The target was a LysR family transcriptional regulator from Gammaproteobacteria.

Target sequence: MKAKWLMDNELVYFASTRYLANHPQITEAKDLEQHRCLTYTLSKPSNLWRFNDGKEEIKIKVHERIRSDNPEMLVKMAKLGQGVAAMPRWMVEEELKSNELKIVLHQYQSFKLPMYLIYKDVEYQPQSIRSFIDFLSDYFCQQ

Starting minibinder sequence: MFPLVIKFIIKSPEGDSEEAYLLMTDDEDEDPVELYEKYKKKAGINKRMQKKFKKLQEEAYSR

Computed backbone of the complex, before any changes:
Amino acid sequence: MKAKWLMDNELVYFASTRYLANHPQITEAKDLEQHRCLTYTLSKPSNLWRFNDGKEEIKIKVHERIRSDNPEMLVKMAKLGQGVAAMPRWMVEEELKSNELKIVLHQYQSFKLPMYLIYKDVEYQPQSIRSFIDFLSDYFCQQ
Amino acid sequence: MFPLVIKFIIKSPEGDSEEAYLLMTDDEDEDPVELYEKYKKKAGINKRMQKKFKKLQEEAYSR
């Protein structure tokens, strides 16, 4: 297998407009301690969310209202107003555009979340497969 | 650490087909291929990401 860097994604924290309307205002990272959080169990530790204010790292131990290793389930639960979740921005871009989901705590510096294409390292790769890999590189370079 | 591995299929109009993966990670110190090997069995189906990639394939092959 070979890795090709595509882009630097970012991790975003978000909740549905309905959830935010019915829960305490989130203005700083510590406020998450009062909230229902939807945690990704492959992120270890899953209940420790990290923020950077430009000077230091801030770590918040969140209440895991729902825990899952399935990113789509976590996004679905957030859309249903079950709590605050954290996922790569590219995964929820449509809901952010529609205002179904809203980013919270955007004042903190995002952790960069590099995205790589992992593909077979073969000497004679079909031209159409290589063309798509090259297309992806150009596509994400323009983002 | 945030490891996310998503499996998808690159399928060309000519019928070429190959498995590929997206890896998203915040681990700056580890080789991306080694991270993929560590988490590949956790690679899940992500319908939203699969749909996005299908659209990108259609755009790429329309040239």
């Amino acid at each position: 297998m070979k890795a090709k860097w595509l882009m630097d994604n970012e991790l975003v924290y978000f909740a549905s407009t309905r959830y935010l309307a019915n829960h305490p205002q989130i203005t700083e990272a510590k406020d998450l301690e009062q909230h229902r959080c939807l945690t990704y169990t492959l992120s270890k530790p899953s209940n420790l969310w990290r923020f950077n204010d430009g000077k230091e790292e801030i770590k918040i131990k969140v209440h895991e209202r729902i825990r899952s290793d399935n990113p789509e389930m976590l996004v679905k639960m957030a859309k249903l107003g079950q709590g605050v979740a954290a996922m790569p921005r590219w995964m929820v871009e449509e809901e952010l555009k529609s205002n179904e989901l809203k980013i919270v705590l955007h004042q903190y510096q995002s952790f960069k979340l590099p995205m790589y294409l992992i593909y077979k390292d073969v000497e004679y790769q079909p031209q159409s497969i290589r063309s798509f890999i090259d297309f992806l590189s150009d596509y994400f370079c323009q983002q | 650490m945030f490891p996310l591995v998503i499996k998808f299929i690159i399928k060309s109009p000519e019928g070429d087909s190959e498995e590929a993966y997206l890896l998203m990670t915040d681990d700056e110190d580890e080789d991306p291929v080694e991270l993929y090997e560590k988490y590949k069995k956790k690679a899940g189906i992500n319908k939203r990401m699969q749909k996005k990639f299908k659209k990108l394939q259609e755009e790429a092959y329309s040239r």

All structures and effects on binding described here were computed, not measured.

## Mutant 1

Benchmarked against the starting design, M24L+T25W+Y36T ranked lower for predicted binding and was dropped. On the binder's second strand, L24 kept the methionine's contacts and added target N9 and W90, while W25 retained the backbone hydrogen bond to target P114 but lost contact with Y116. In the first helix, the smaller T36 no longer reached target M1. Thinner packing at positions 25 and 36 may have outweighed any gain at 24.

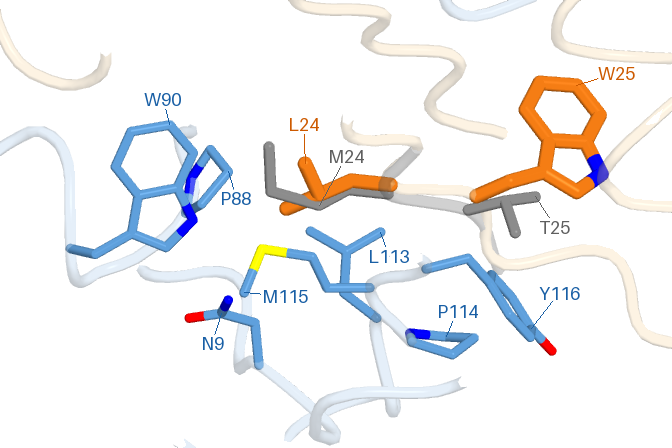
M24L and T25W near target P88, W90, P114 and Y116, with old side chains gray, new ones orange and target residues blue. These views use one predicted model apiece and draw its polar contacts as dashes; a bond that most other predictions lack is treated as absent in the text.

## Mutant 2

The predicted effect of L23V+R48K on binding was neutral, and the starting design remained the running best. V23 preserved strand pairing with target Y116 but gave up side-chain contact with it. In the second helix, K48 kept the salt bridge to target E95 and lost the one to E94, but also escaped the nearby positive charge of target K79. These changes may have offset each other.

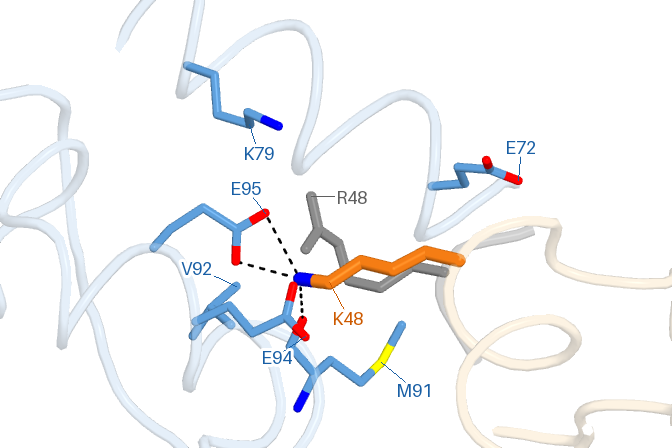
R48K with target K79, M91, E94 and E95.

## Mutant 3

N46D+E59K left the binder a stronger one in the prediction, and became the running best. Loop residue N46 had only grazed the target, whereas D46 rested against target E72 despite their like charges. In the second helix, K59 lay against target F135, as the glutamate had. Binder L4 and I6 gained contact with target M91, which may have helped, but the contacts at the substituted positions did not explain the improvement.

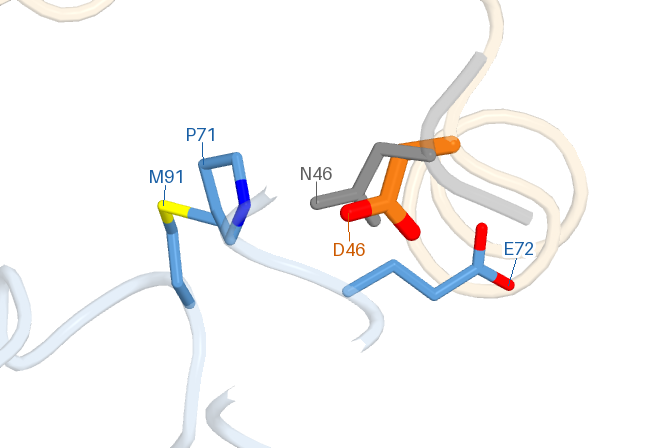
N46D with target P71, E72 and M91.

## Mutant 4

With F53Y+K59E, predicted binding was down against the running best, and the pair was discarded. Binder F53 had nestled against target W90 and L136; Y53 left both for F132, perhaps because its hydroxyl suited that hydrophobic patch poorly. E59 had no steady contact with the target, so either substitution could have contributed.

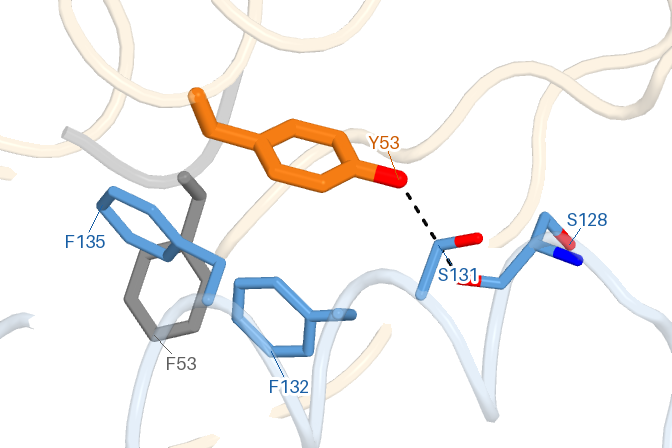
F53Y near target F132 and F135, with the old binder laid onto the new pose.

## Mutant 5

The P3V+E18Q mutant ranked higher for predicted binding and replaced the running best. On the first strand, V3 kept the backbone hydrogen bond to target Y40 and added one to L42, plausibly because valine has the backbone NH that proline lacks. On the second strand, E18 had leaned on target I129. Q18 did too, and also hydrogen-bonded to target Q125 and the K120 backbone, which its amide could favor by both donating and accepting. Neither substitution was tested alone.

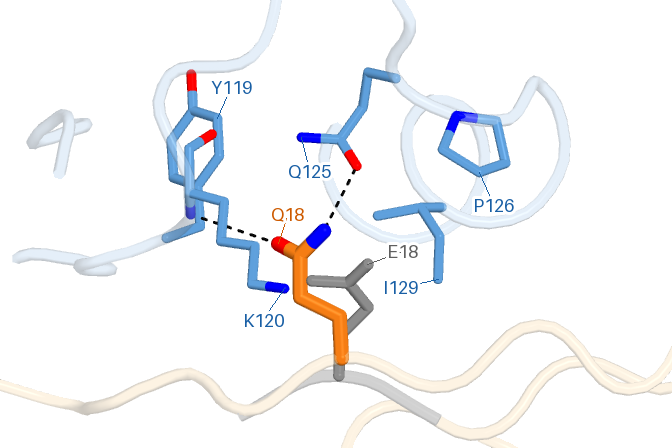
E18Q with target K120, Q125 and I129.

## Mutant 6

The effect of Y36F+F53M+Q57M on computed binding was favorable, and all three were carried forward. F36 held the tyrosine's contacts with target M1 and I118 without the hydroxyl. In the second helix, M53 stayed against target W90 and L136 but left F132, which M57 touched as the glutamine had. Binder F8 gained contact with target F132, and binder L56 with L136. Flexible, nonpolar methionines may have let this hydrophobic face settle more closely.

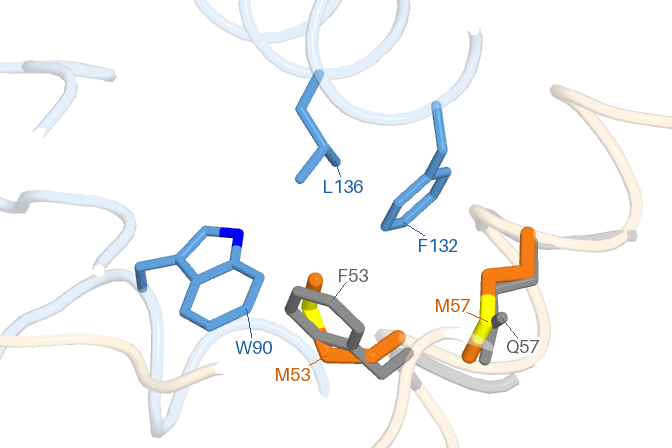
F53M and Q57M with target W90, F132 and L136.

## Mutant 7

S12L+D26E left the binder weaker in the model and was not kept. At the end of the first strand, L12 traded the serine's hydrogen bond to target S128 for contact with I129. Loop residue E26 preserved the salt bridge to target R50. Farther away, binder V3 lost its backbone bond to target L42. The lost hydrogen bonds may have mattered, though the cause was not isolated.

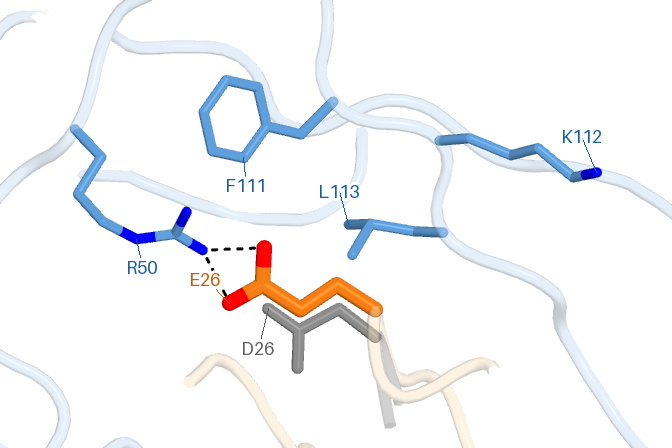
D26E with target R50, K112 and L113.

## Mutant 8

V3I+F8I on the binder left predicted binding flat, so the running best stood. I3 made the same backbone bonds to target Y40 and L42 as valine, consistent with a position that worked through its main chain. Farther along the first strand, F8 had reached target L117 and F132, while I8 only brushed L117. That loss had no apparent cost, possibly because binder L22 and L56 picked up those target residues.

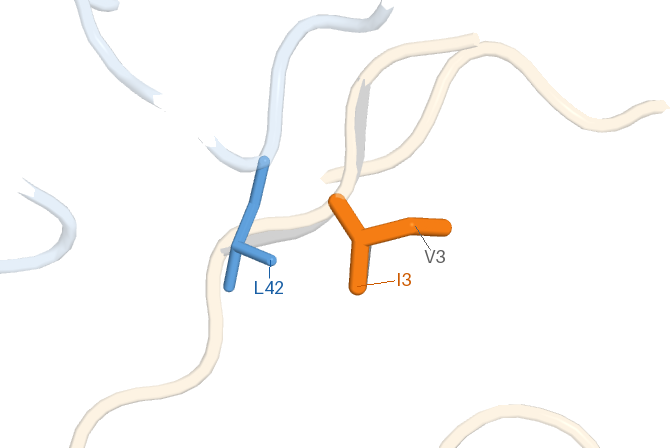
V3I with target L42.

## Mutant 9

Against the running best, A20E+Y21I+L23M ranked lower for predicted binding and was set aside. All three lay on the second strand. E20, like the alanine, made only glancing contacts, but brought a charge near hydrophobic target residues such as L117 and I129. I21 and M23 maintained backbone pairing, yet I21 lost the tyrosine's contact with target M1, and M23 the leucine's packing against target Y116. Pairing alone seemed insufficient to hold the ranking.

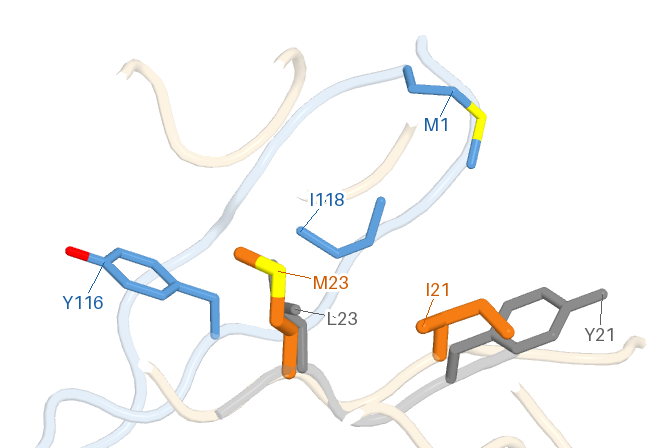
L23M and Y21I with target M1, Y116 and I118.

## Mutant 10

The modelled effect of M1R+A60S on binding was neutral, and neither was adopted. The binder's N-terminal residue bonded to target K44 through its backbone, whether methionine or arginine. In the second helix, S60 fitted against target F132 and F135 as alanine had. Binder S12 and D16 lost their hydrogen bonds to target S128 while binder E14 gained one, suggesting interchangeable partners there.

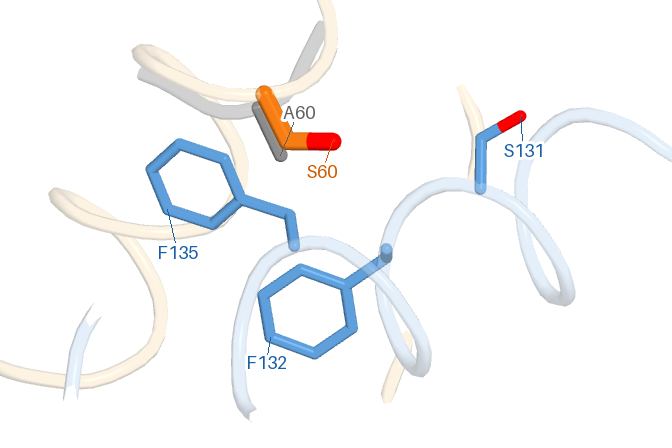
A60S with target S131, F132 and F135.

## Mutant 11

D16E+M24Y left an equally good binder by prediction, and the running best was unchanged. On the second strand, E16 stayed against target P126 and I129 but lost the hydrogen bond to S128. Y24 kept target P88 and M115 and exchanged M91 for N9 and L113. The site appeared to have room for a ring without clearly rewarding one.

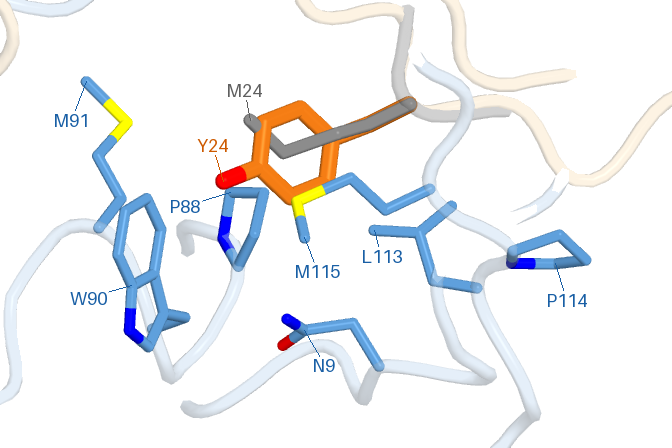
M24Y with target N9, P88, M91, L113 and M115.

## Mutant 12

With F2L+L22T, computed binding fell, and the mutant was dropped. Near the binder's N-terminus, F2 had sat among target L11, Y40, S43, P88 and L113; L2 reached only Y40 and S43. On the second strand, the small, polar T22 lost the leucine's contacts with target W90 and M115 and merely skimmed Y116. Both substitutions reduced hydrophobic packing, the likely reason for the decline.

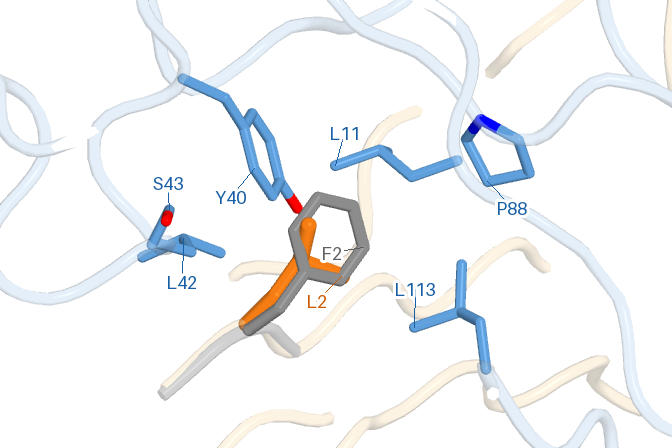
F2L with target L11, Y40, S43, P88 and L113.

## Mutant 13

D16S+M24W+K47Y ranked level with the running best for predicted binding and was not carried forward. S16 lost the hydrogen bond to target S128, which binder E14 took up. W24 kept the methionine's partners, spread onto target W90 and L113, and hydrogen-bonded to N9. Y47, in the second helix, retained the lysine's backbone bond to target E72. The tryptophan's broader reach brought no net gain, perhaps because binder I6 and L22 lost contact with target M91 and M115, respectively.

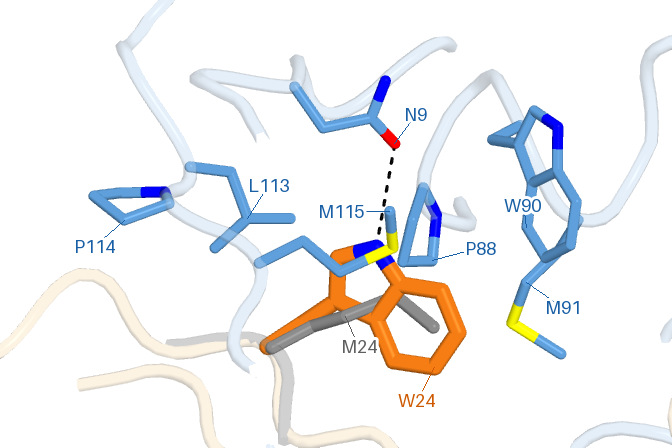
M24W with target N9, P88, W90, M91, L113 and M115.

## Mutant 14

The effect of Y21I+P32W on predicted binding was detrimental, and the running best stayed. I21 kept its backbone bond to target I118 but lost side-chain contact with both target M1 and I118. In the first helix, W32 still touched target A3 but shifted from Y116 to I118. Binder F2 also came away from target Y40, S43 and P88, so the damage may have extended beyond the substituted sites.

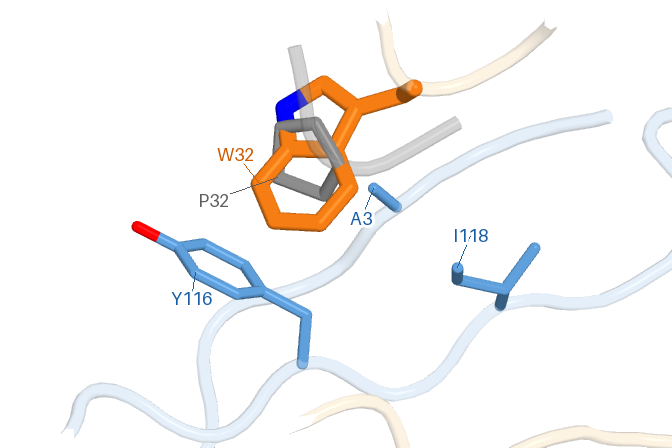
P32W with target A3, Y116 and I118.

## Mutant 15

F2V+M53F left the binder weaker as modelled and was not kept. V2 touched only target L113, leaving most of the phenylalanine's pocket unfilled. F53 retained target W90 but lost L136, and binder F8 lost target F132. The result fitted a preference for a large ring at position 2, although reversing the earlier F53M may also have contributed.

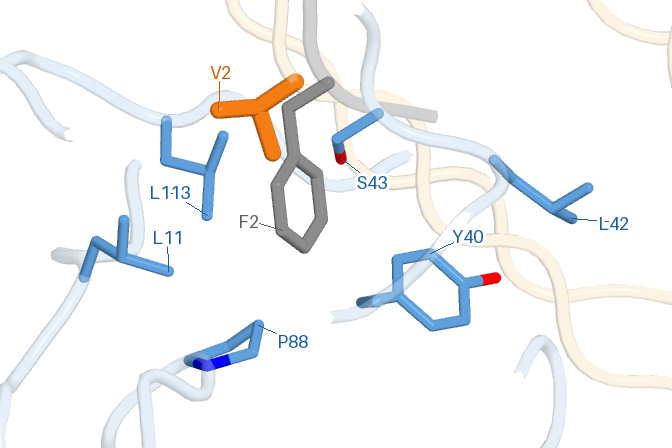
F2V with target L11, Y40, S43, P88 and L113.

## Mutant 16

With D46F+Y61W, predicted binding was flat against the running best, which was retained. F46 removed the like-charge pairing with target E72 and lay against both P71 and E72, so the aspartate's charge did not seem essential. Near the binder's C-terminus, W61 reproduced the tyrosine's contacts with target S128 and F132, including the hydrogen bond to the S128 backbone.

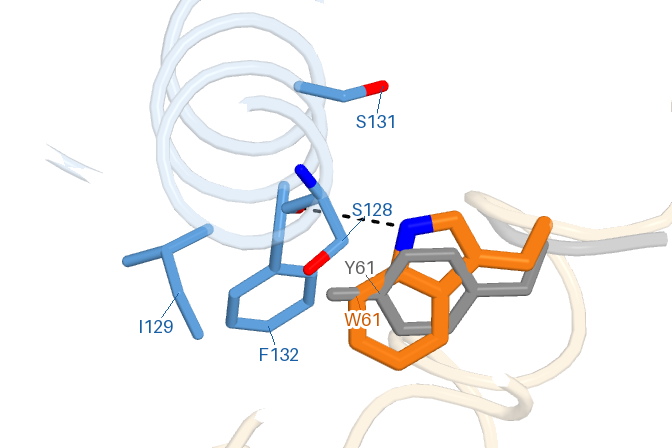
Y61W with target S128, I129, S131 and F132.

## Final design

The best design overall was mutant 6, carrying P3V+E18Q+Y36F+N46D+F53M+Q57M+E59K. It ranked far above the start for predicted binding, with a confidently modelled interface.

Final sequence: MFVLVIKFIIKSPEGDSQEAYLLMTDDEDEDPVELFEKYKKKAGIDKRMQKKMKKLMEKAYSR

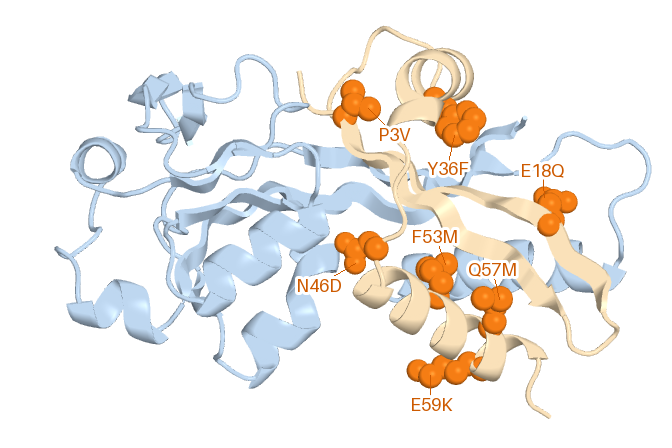
The final complex, with the target pale blue, the binder pale orange and side chains that differ from the start as orange spheres.

## What the target favored

The predictions favored backbone pairing reinforced by hydrophobic packing. Binder positions 21, 23 and 25 paired with target I118, Y116 and P114, and valine or isoleucine at position 3 bonded to target Y40 and L42. The preferred side chains were phenylalanine at 2, in the pocket around target L11, Y40 and P88; leucine at 22, against target W90 and M115; and aromatics at 21 and 36, over target M1 and I118.

Along the second helix, the predictions favored methionines at 53 and 57 against target W90, L136 and F132, with lysine at 59 beside target F135. Glutamine at 18 supplied hydrogen bonds to target K120 and Q125. Positions 1, 16, 24, 46 and 61 tolerated alternatives, and extra bulk there gave no net gain.

Smaller side chains at 2, 21, 22 or 36, leucine at 12, glutamate at 20, tryptophan at 25 or 32, and a return to an aromatic at 53 all accompanied weaker predicted binding and looked best avoided. Because every mutant combined substitutions, these preferences remained inferences, best supported at positions 2, 21 and 53, where related changes recurred.